Shaping an antibody Fv against ribosomal protein uS8

The target is small ribosomal subunit protein uS8 from a Candidatus Parcubacteria bacterium: MLTDPIADMLTRLKNASRARKDTAVIPHSKEKLAILQILQGAGYVGEITRRGKRVKKRLEVELKYDEGGVPRIEAARRVSRPGQRVYARARTLRSSRRHRRGIAVLSTPQGIQTDEQARKANVGGEVLCEVF

The starting antibody is: VH: EVKLDETGGGLVQPGRPMKLSCVASGFFVQLFYMNWVRQSPEKGLEWVAQIGLPNFKNETYYSDSVKGRFTISRDDSKSSVYLQMNNLRVEDMGIYYCTGTLVEFNYWGQGTSVTVSS VL: DVVMTQTPLSLPVSLGDQASISCRSSQSILDSDGDNLLRWYLQKPGQSPKVLIYKVSNRYSGVPDRFSGSGSGTDFTLKISRVEAEDLGVYFCSQDLDVPITFGGGTKLEIK

The site includes a helix running from K30 to Q40, nearby I48 and R50, a basic loop from R54 to K57, and a loop from T108 to G111. Bare residue names belong to the target. Antibody residues carry HC (heavy chain) or LC (light chain), numbered sequentially along each chain.

The structures and the effects of every swap are inferred from computer predictions, not measured. Each candidate is built on the baseline, the best design so far, and compared with it.

Is HC F28G + HC L102F harmful or helpful? Neither, the prediction suggests, so the baseline stays. In CDR-H1, glycine gives up the packing and backbone hydrogen bond that HC F28 makes with Q110. In CDR-H3, phenylalanine rests on E31, A34 and I112, where leucine only grazes the surface, while HC E104 comes near the like-charged E31. Gains and losses may cancel.

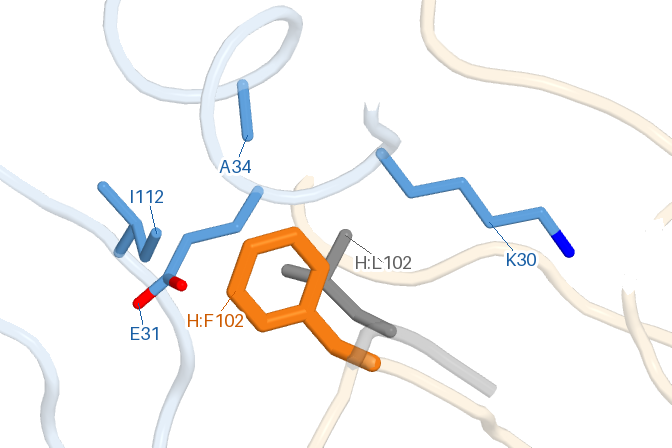
HC L102F beside K30, E31, A34 and I112, with the old side chain gray, the new one orange and target residues blue. Each close-up shows one of several predicted models, with close polar atoms joined by dashes; the description keeps to bonds found in a majority of the models.

Is HC F56L an upgrade? Yes, a large predicted upgrade, and it becomes the baseline. In CDR-H2, leucine covers L33, I48 and R50 just as phenylalanine does. The gains are elsewhere: HC L53 settles on L33 and A34, and HC F32 reaches Q110, although LC S32 loses some contacts. The smaller hydrophobic side chain may let the loop sit better against the helix.

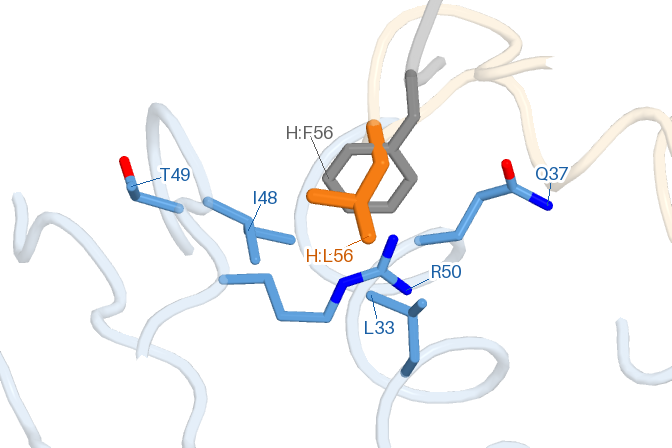
HC F56L with L33, Q37, I48, T49 and R50.

Is binding predicted to be tighter or looser after HC T101S + LC L97E? Tighter, and both swaps join the baseline. Neither residue at HC 101, in CDR-H3, makes steady target contact. LC L97, in CDR-L3, makes none either, but glutamate there forms salt bridges with R54 and K57. An acid facing a basic loop is a plausible explanation, though the pair's effects cannot be separated.

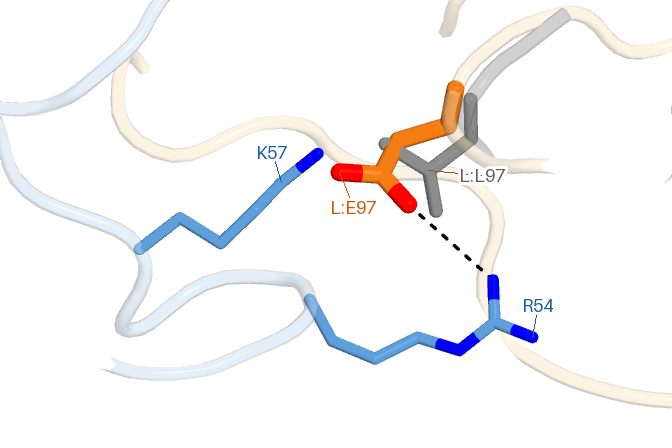
LC L97E with R54 and K57.

Where does HC L53V + LC G34D land relative to the baseline? Far below it in the prediction. The shorter valine leaves L33 and A34 for Q37, and HC L31 and HC F32 lose their packing on G111. In CDR-L1, the aspartate merely brushes V55, much as glycine brushes M1. The heavy chain appears to shift, but this pair alone cannot show which swap is responsible.

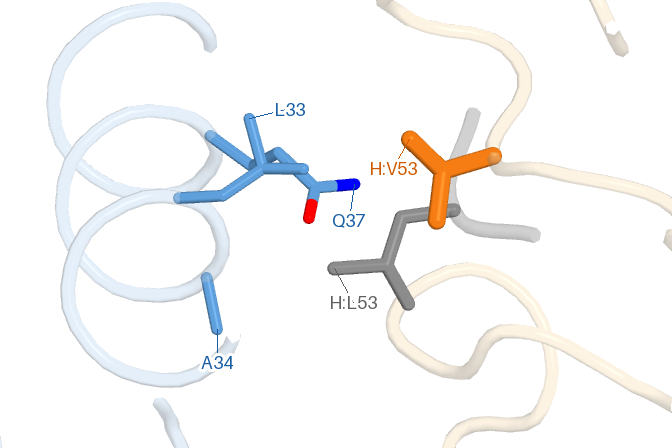
HC L53V with L33, A34 and Q37.

Would you expect HC F105T + LC D96Y to loosen the hold on the target? Yes, the modelled hold loosens greatly. In CDR-H3, threonine loses the contact that the phenylalanine ring makes with T108 and P109. In CDR-L3, uncharged tyrosine cannot replace aspartate's salt bridge to K30, and the backbone hydrogen bond goes too. Either loss could matter.

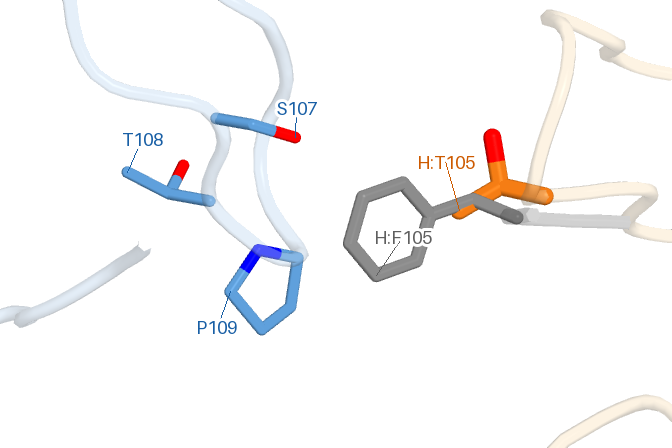
HC F105T with S107, T108 and P109.

Does HC G26T + HC N55F undermine what the baseline does well? Yes, the prediction worsens. HC 26, in CDR-H1, stays at the fringe near Q110. In CDR-H2, phenylalanine keeps asparagine's packing on L33, Q37 and I48, but the hydrogen bonds to Q37 and the L33 backbone disappear. HC L56 also leaves I48 and T49. Added bulk may be a poor trade for polar contacts here.

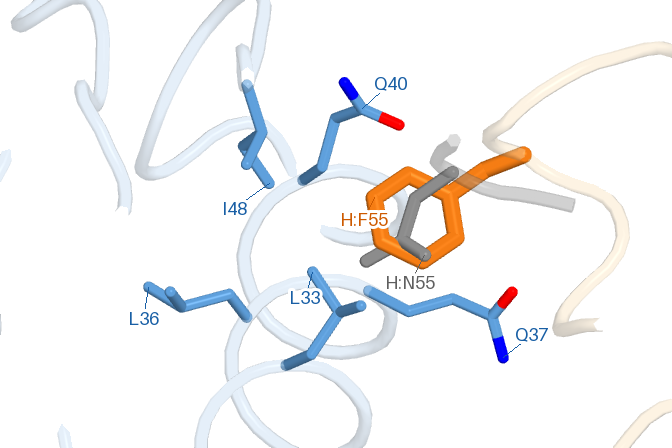
HC N55F with L33, L36, Q37, Q40 and I48.

Is HC L53M + HC E104Y harmful or helpful? Very harmful, by the prediction. Tyrosine removes a like-charge pairing between CDR-H3 and E126 but finds no steady contact of its own. Methionine keeps A34 and trades L33 for Q37, while HC P54 and HC L56 both lose packing. Any relief from repulsion seems to be outweighed.

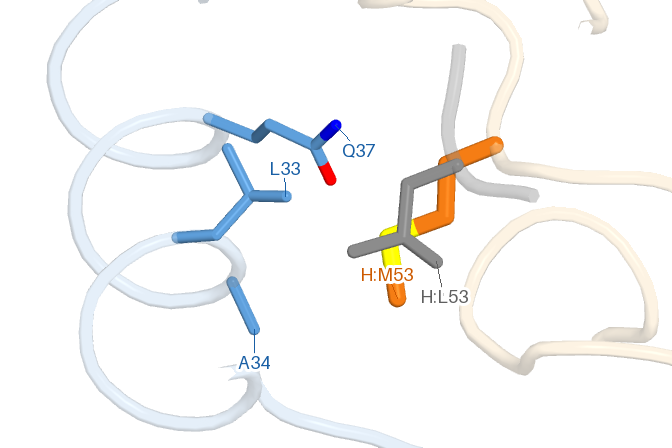
HC L53M with L33, A34 and Q37.

Is LC D33I + LC D98E an upgrade? No, a steep predicted downgrade. In the baseline, LC D33 in CDR-L1 lies against L2 and P5 and forms a salt bridge with K32, while LC D98 in CDR-L3 pairs with K57. Isoleucine removes one charge, and glutamate extends the other's reach. This candidate cannot be placed reliably on the target, so its new contacts are unknown.

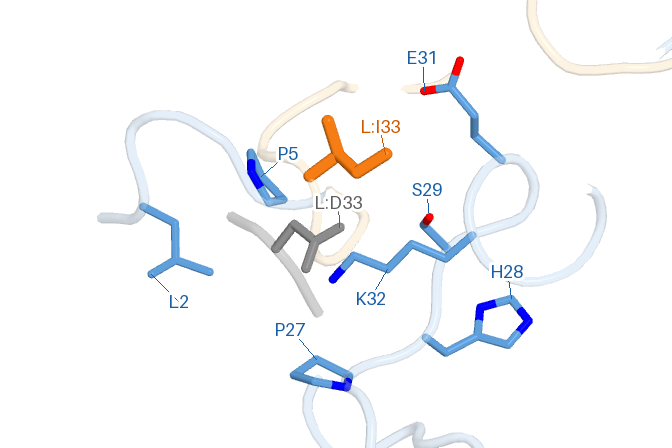
LC D33I with L2, P5, P27, H28, S29, E31 and K32.

Is modelled binding tighter or looser after HC L53V alone? Much looser. Valine touches L33 and Q37 but misses A34, and HC L31 again moves from G111 to Q37. This swap is therefore enough for a large drop without LC G34D. Valine is hydrophobic too, so leucine's shape and reach probably matter.

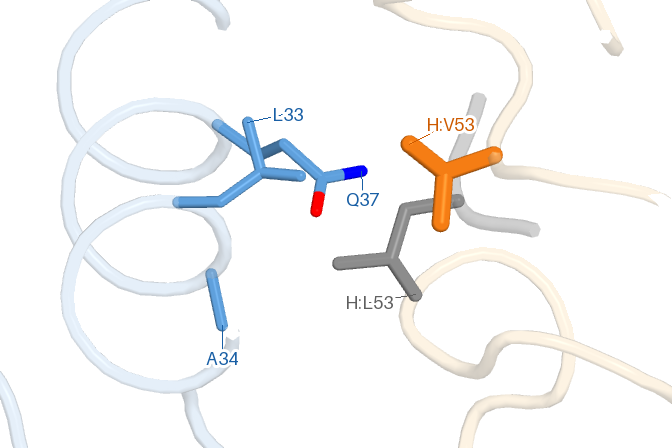
HC L53V on its own, with L33, A34 and Q37.

Where does HC F27H land relative to the baseline? Above it in the prediction, so it is carried forward. In CDR-H1, phenylalanine rests on Q110, whereas the more polar histidine has no steady target contact. HC F28 also loses its backbone hydrogen bond to Q110, and LC E97 its packing on R54. The contacts do not explain this gain.

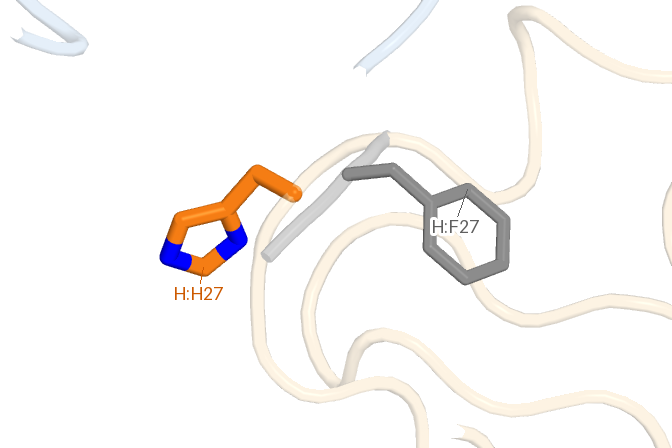
HC F27H, with the old binder laid onto the new pose and no target residue near enough to draw.

Would you expect HC V103W + LC E97D to loosen the hold? Yes, it is predicted to loosen sharply. In CDR-H3, valine rests on E31, while tryptophan also reaches I6, I35, I112 and L128. Yet HC L53 loses L33, and HC N55 loses its hydrogen bond to that residue's backbone. At LC 97, only faint contacts change, from the basic loop to K30. The big ring may gain its packing by displacing CDR-H2, though neither swap is tested alone.

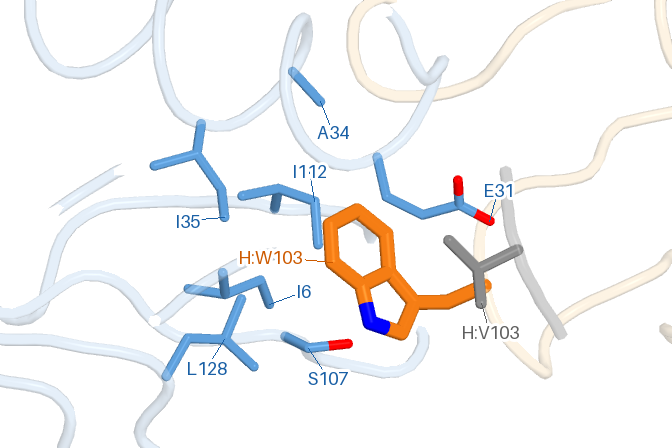
HC V103W with I6, E31, A34, I35, S107, I112 and L128.

Does HC Y33M + HC L53E undermine the baseline's strengths? Yes, severely, according to the prediction. In CDR-H1, methionine abandons tyrosine's packing on K30 and only skims R50. Glutamate leaves L33 and A34 for Q37, and HC N55 exchanges its hydrogen bond to the L33 backbone for one to Q40. A charged side chain is probably a poor match for that nonpolar patch.

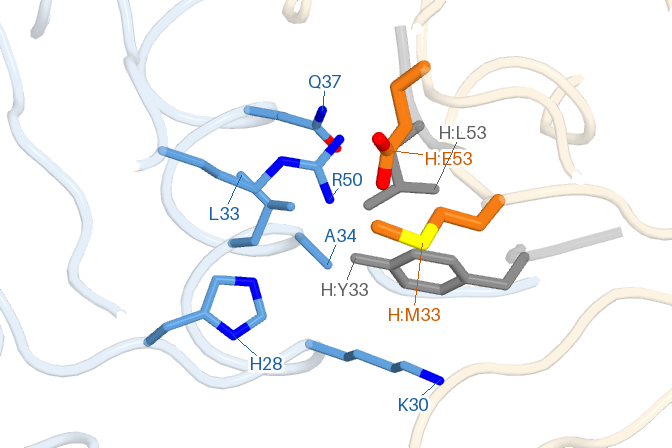
HC L53E + HC Y33M with H28, K30, L33, A34, Q37 and R50.

Is HC P54K harmful or helpful? Strongly harmful, the prediction indicates. Proline sits against Q37, which lysine hardly reaches, and neighbouring HC N55 loses both its packing and its hydrogen bond with L33. Proline's rigidity may hold CDR-H2 in a shape that suits the helix.

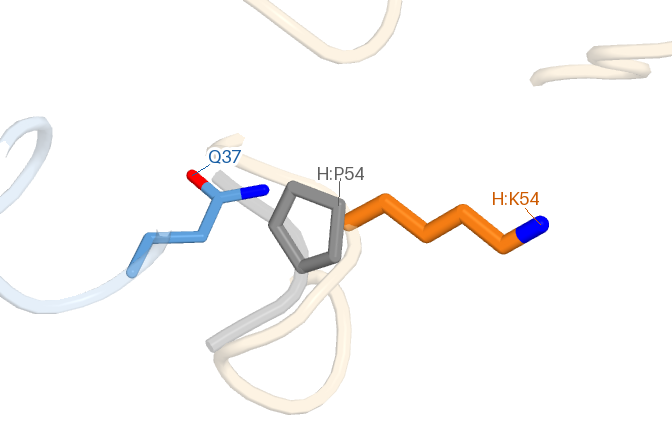
HC P54K with Q37.

Is HC Y33N an upgrade? No, a large predicted downgrade. Asparagine makes no steady contact where tyrosine lies against K30, and HC L53 slips from L33 and A34 to Q37. Methionine also loses K30, which suggests that a broad ring suits the lysine's long carbon chain.

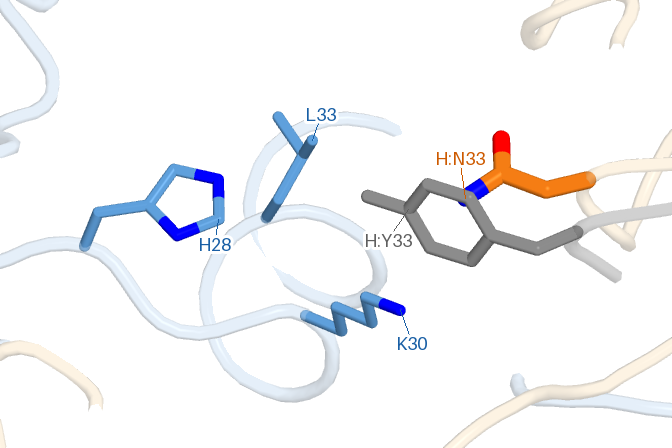
HC Y33N with H28, K30 and L33.

Is predicted binding tighter or looser after HC L53M alone? Far looser. Methionine again trades L33 for Q37, HC P54 loses Q37, and framework residue HC Y61 loses its hydrogen bond to R50. Every replacement tried at HC 53 moves toward Q37 and fails to cover L33 and A34 together, so leucine's particular fit seems important.

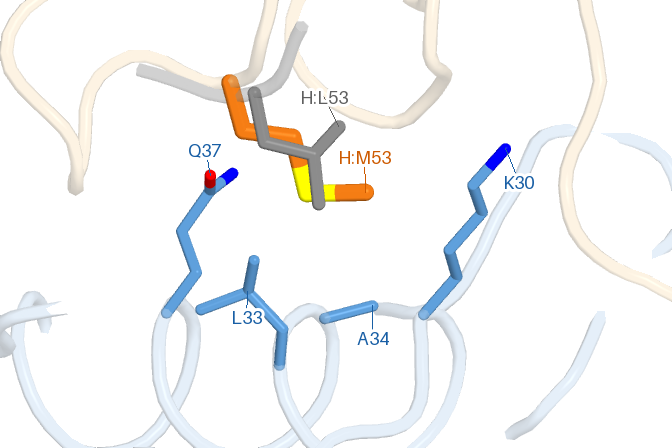
HC L53M on its own, with K30, L33, A34 and Q37.

Where does HC F105V land relative to the baseline? Below it, as modelled. Like threonine, valine loses contact with T108 and P109, and HC F28 also comes off Q110. Both replacements are probably too short to stand in for a ring lying against proline.

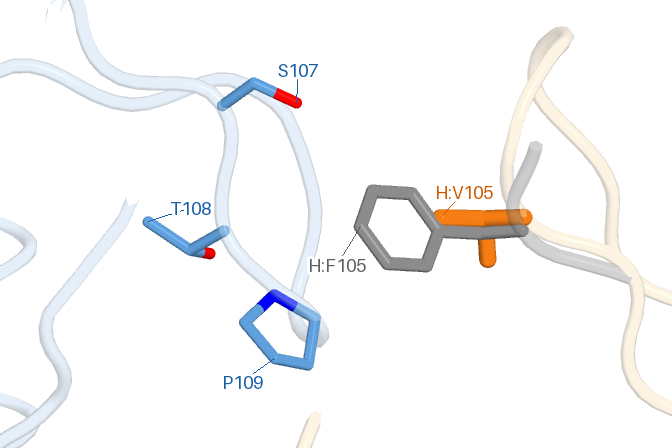
HC F105V with S107, T108 and P109.

The best design overall carries HC F27H + HC F56L + HC T101S + LC L97E. It is predicted to be far better than the start, with a confidently modelled interface. Its sequence is: VH: EVKLDETGGGLVQPGRPMKLSCVASGHFVQLFYMNWVRQSPEKGLEWVAQIGLPNLKNETYYSDSVKGRFTISRDDSKSSVYLQMNNLRVEDMGIYYCTGSLVEFNYWGQGTSVTVSS VL: DVVMTQTPLSLPVSLGDQASISCRSSQSILDSDGDNLLRWYLQKPGQSPKVLIYKVSNRYSGVPDRFSGSGSGTDFTLKISRVEAEDLGVYFCSQDEDVPITFGGGTKLEIK

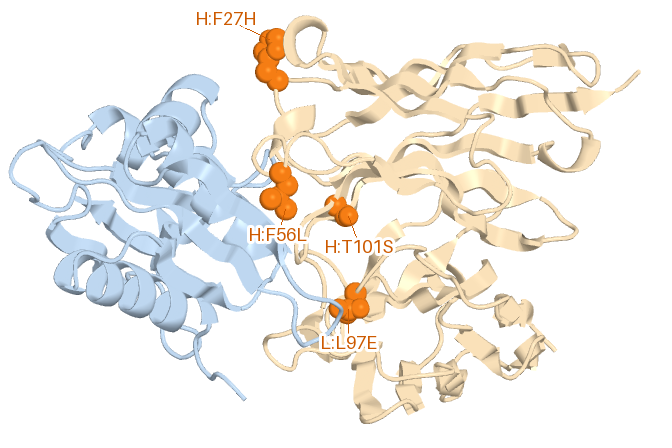
The final complex, with the target pale blue, the binder pale orange and side chains that differ from the start as orange spheres.

The predictions favor a closely fitted CDR-H2 against the target's helix: leucine at HC 53 for L33 and A34, proline at HC 54 for Q37, and leucine over phenylalanine at HC 56 for L33 and I48 to R50. They also favor aromatic rings at HC 33 for K30 and at HC 105 for T108 and P109. Histidine is preferred to phenylalanine at HC 27, for reasons that remain unclear.

Asparagine at HC 55, which hydrogen bonds to the helix, looks worth keeping, as do the acids LC D33 and LC D96, which pair with K32 and K30. The evidence for these comes only from paired swaps. The same holds for HC S101 and LC E97, and that glutamate's salt bridges fade in the final model.

The predictions argue against shrinking the rings at HC 33 and HC 105, replacing HC L53 or HC P54, or adding bulk that costs CDR-H2 its contacts with the helix.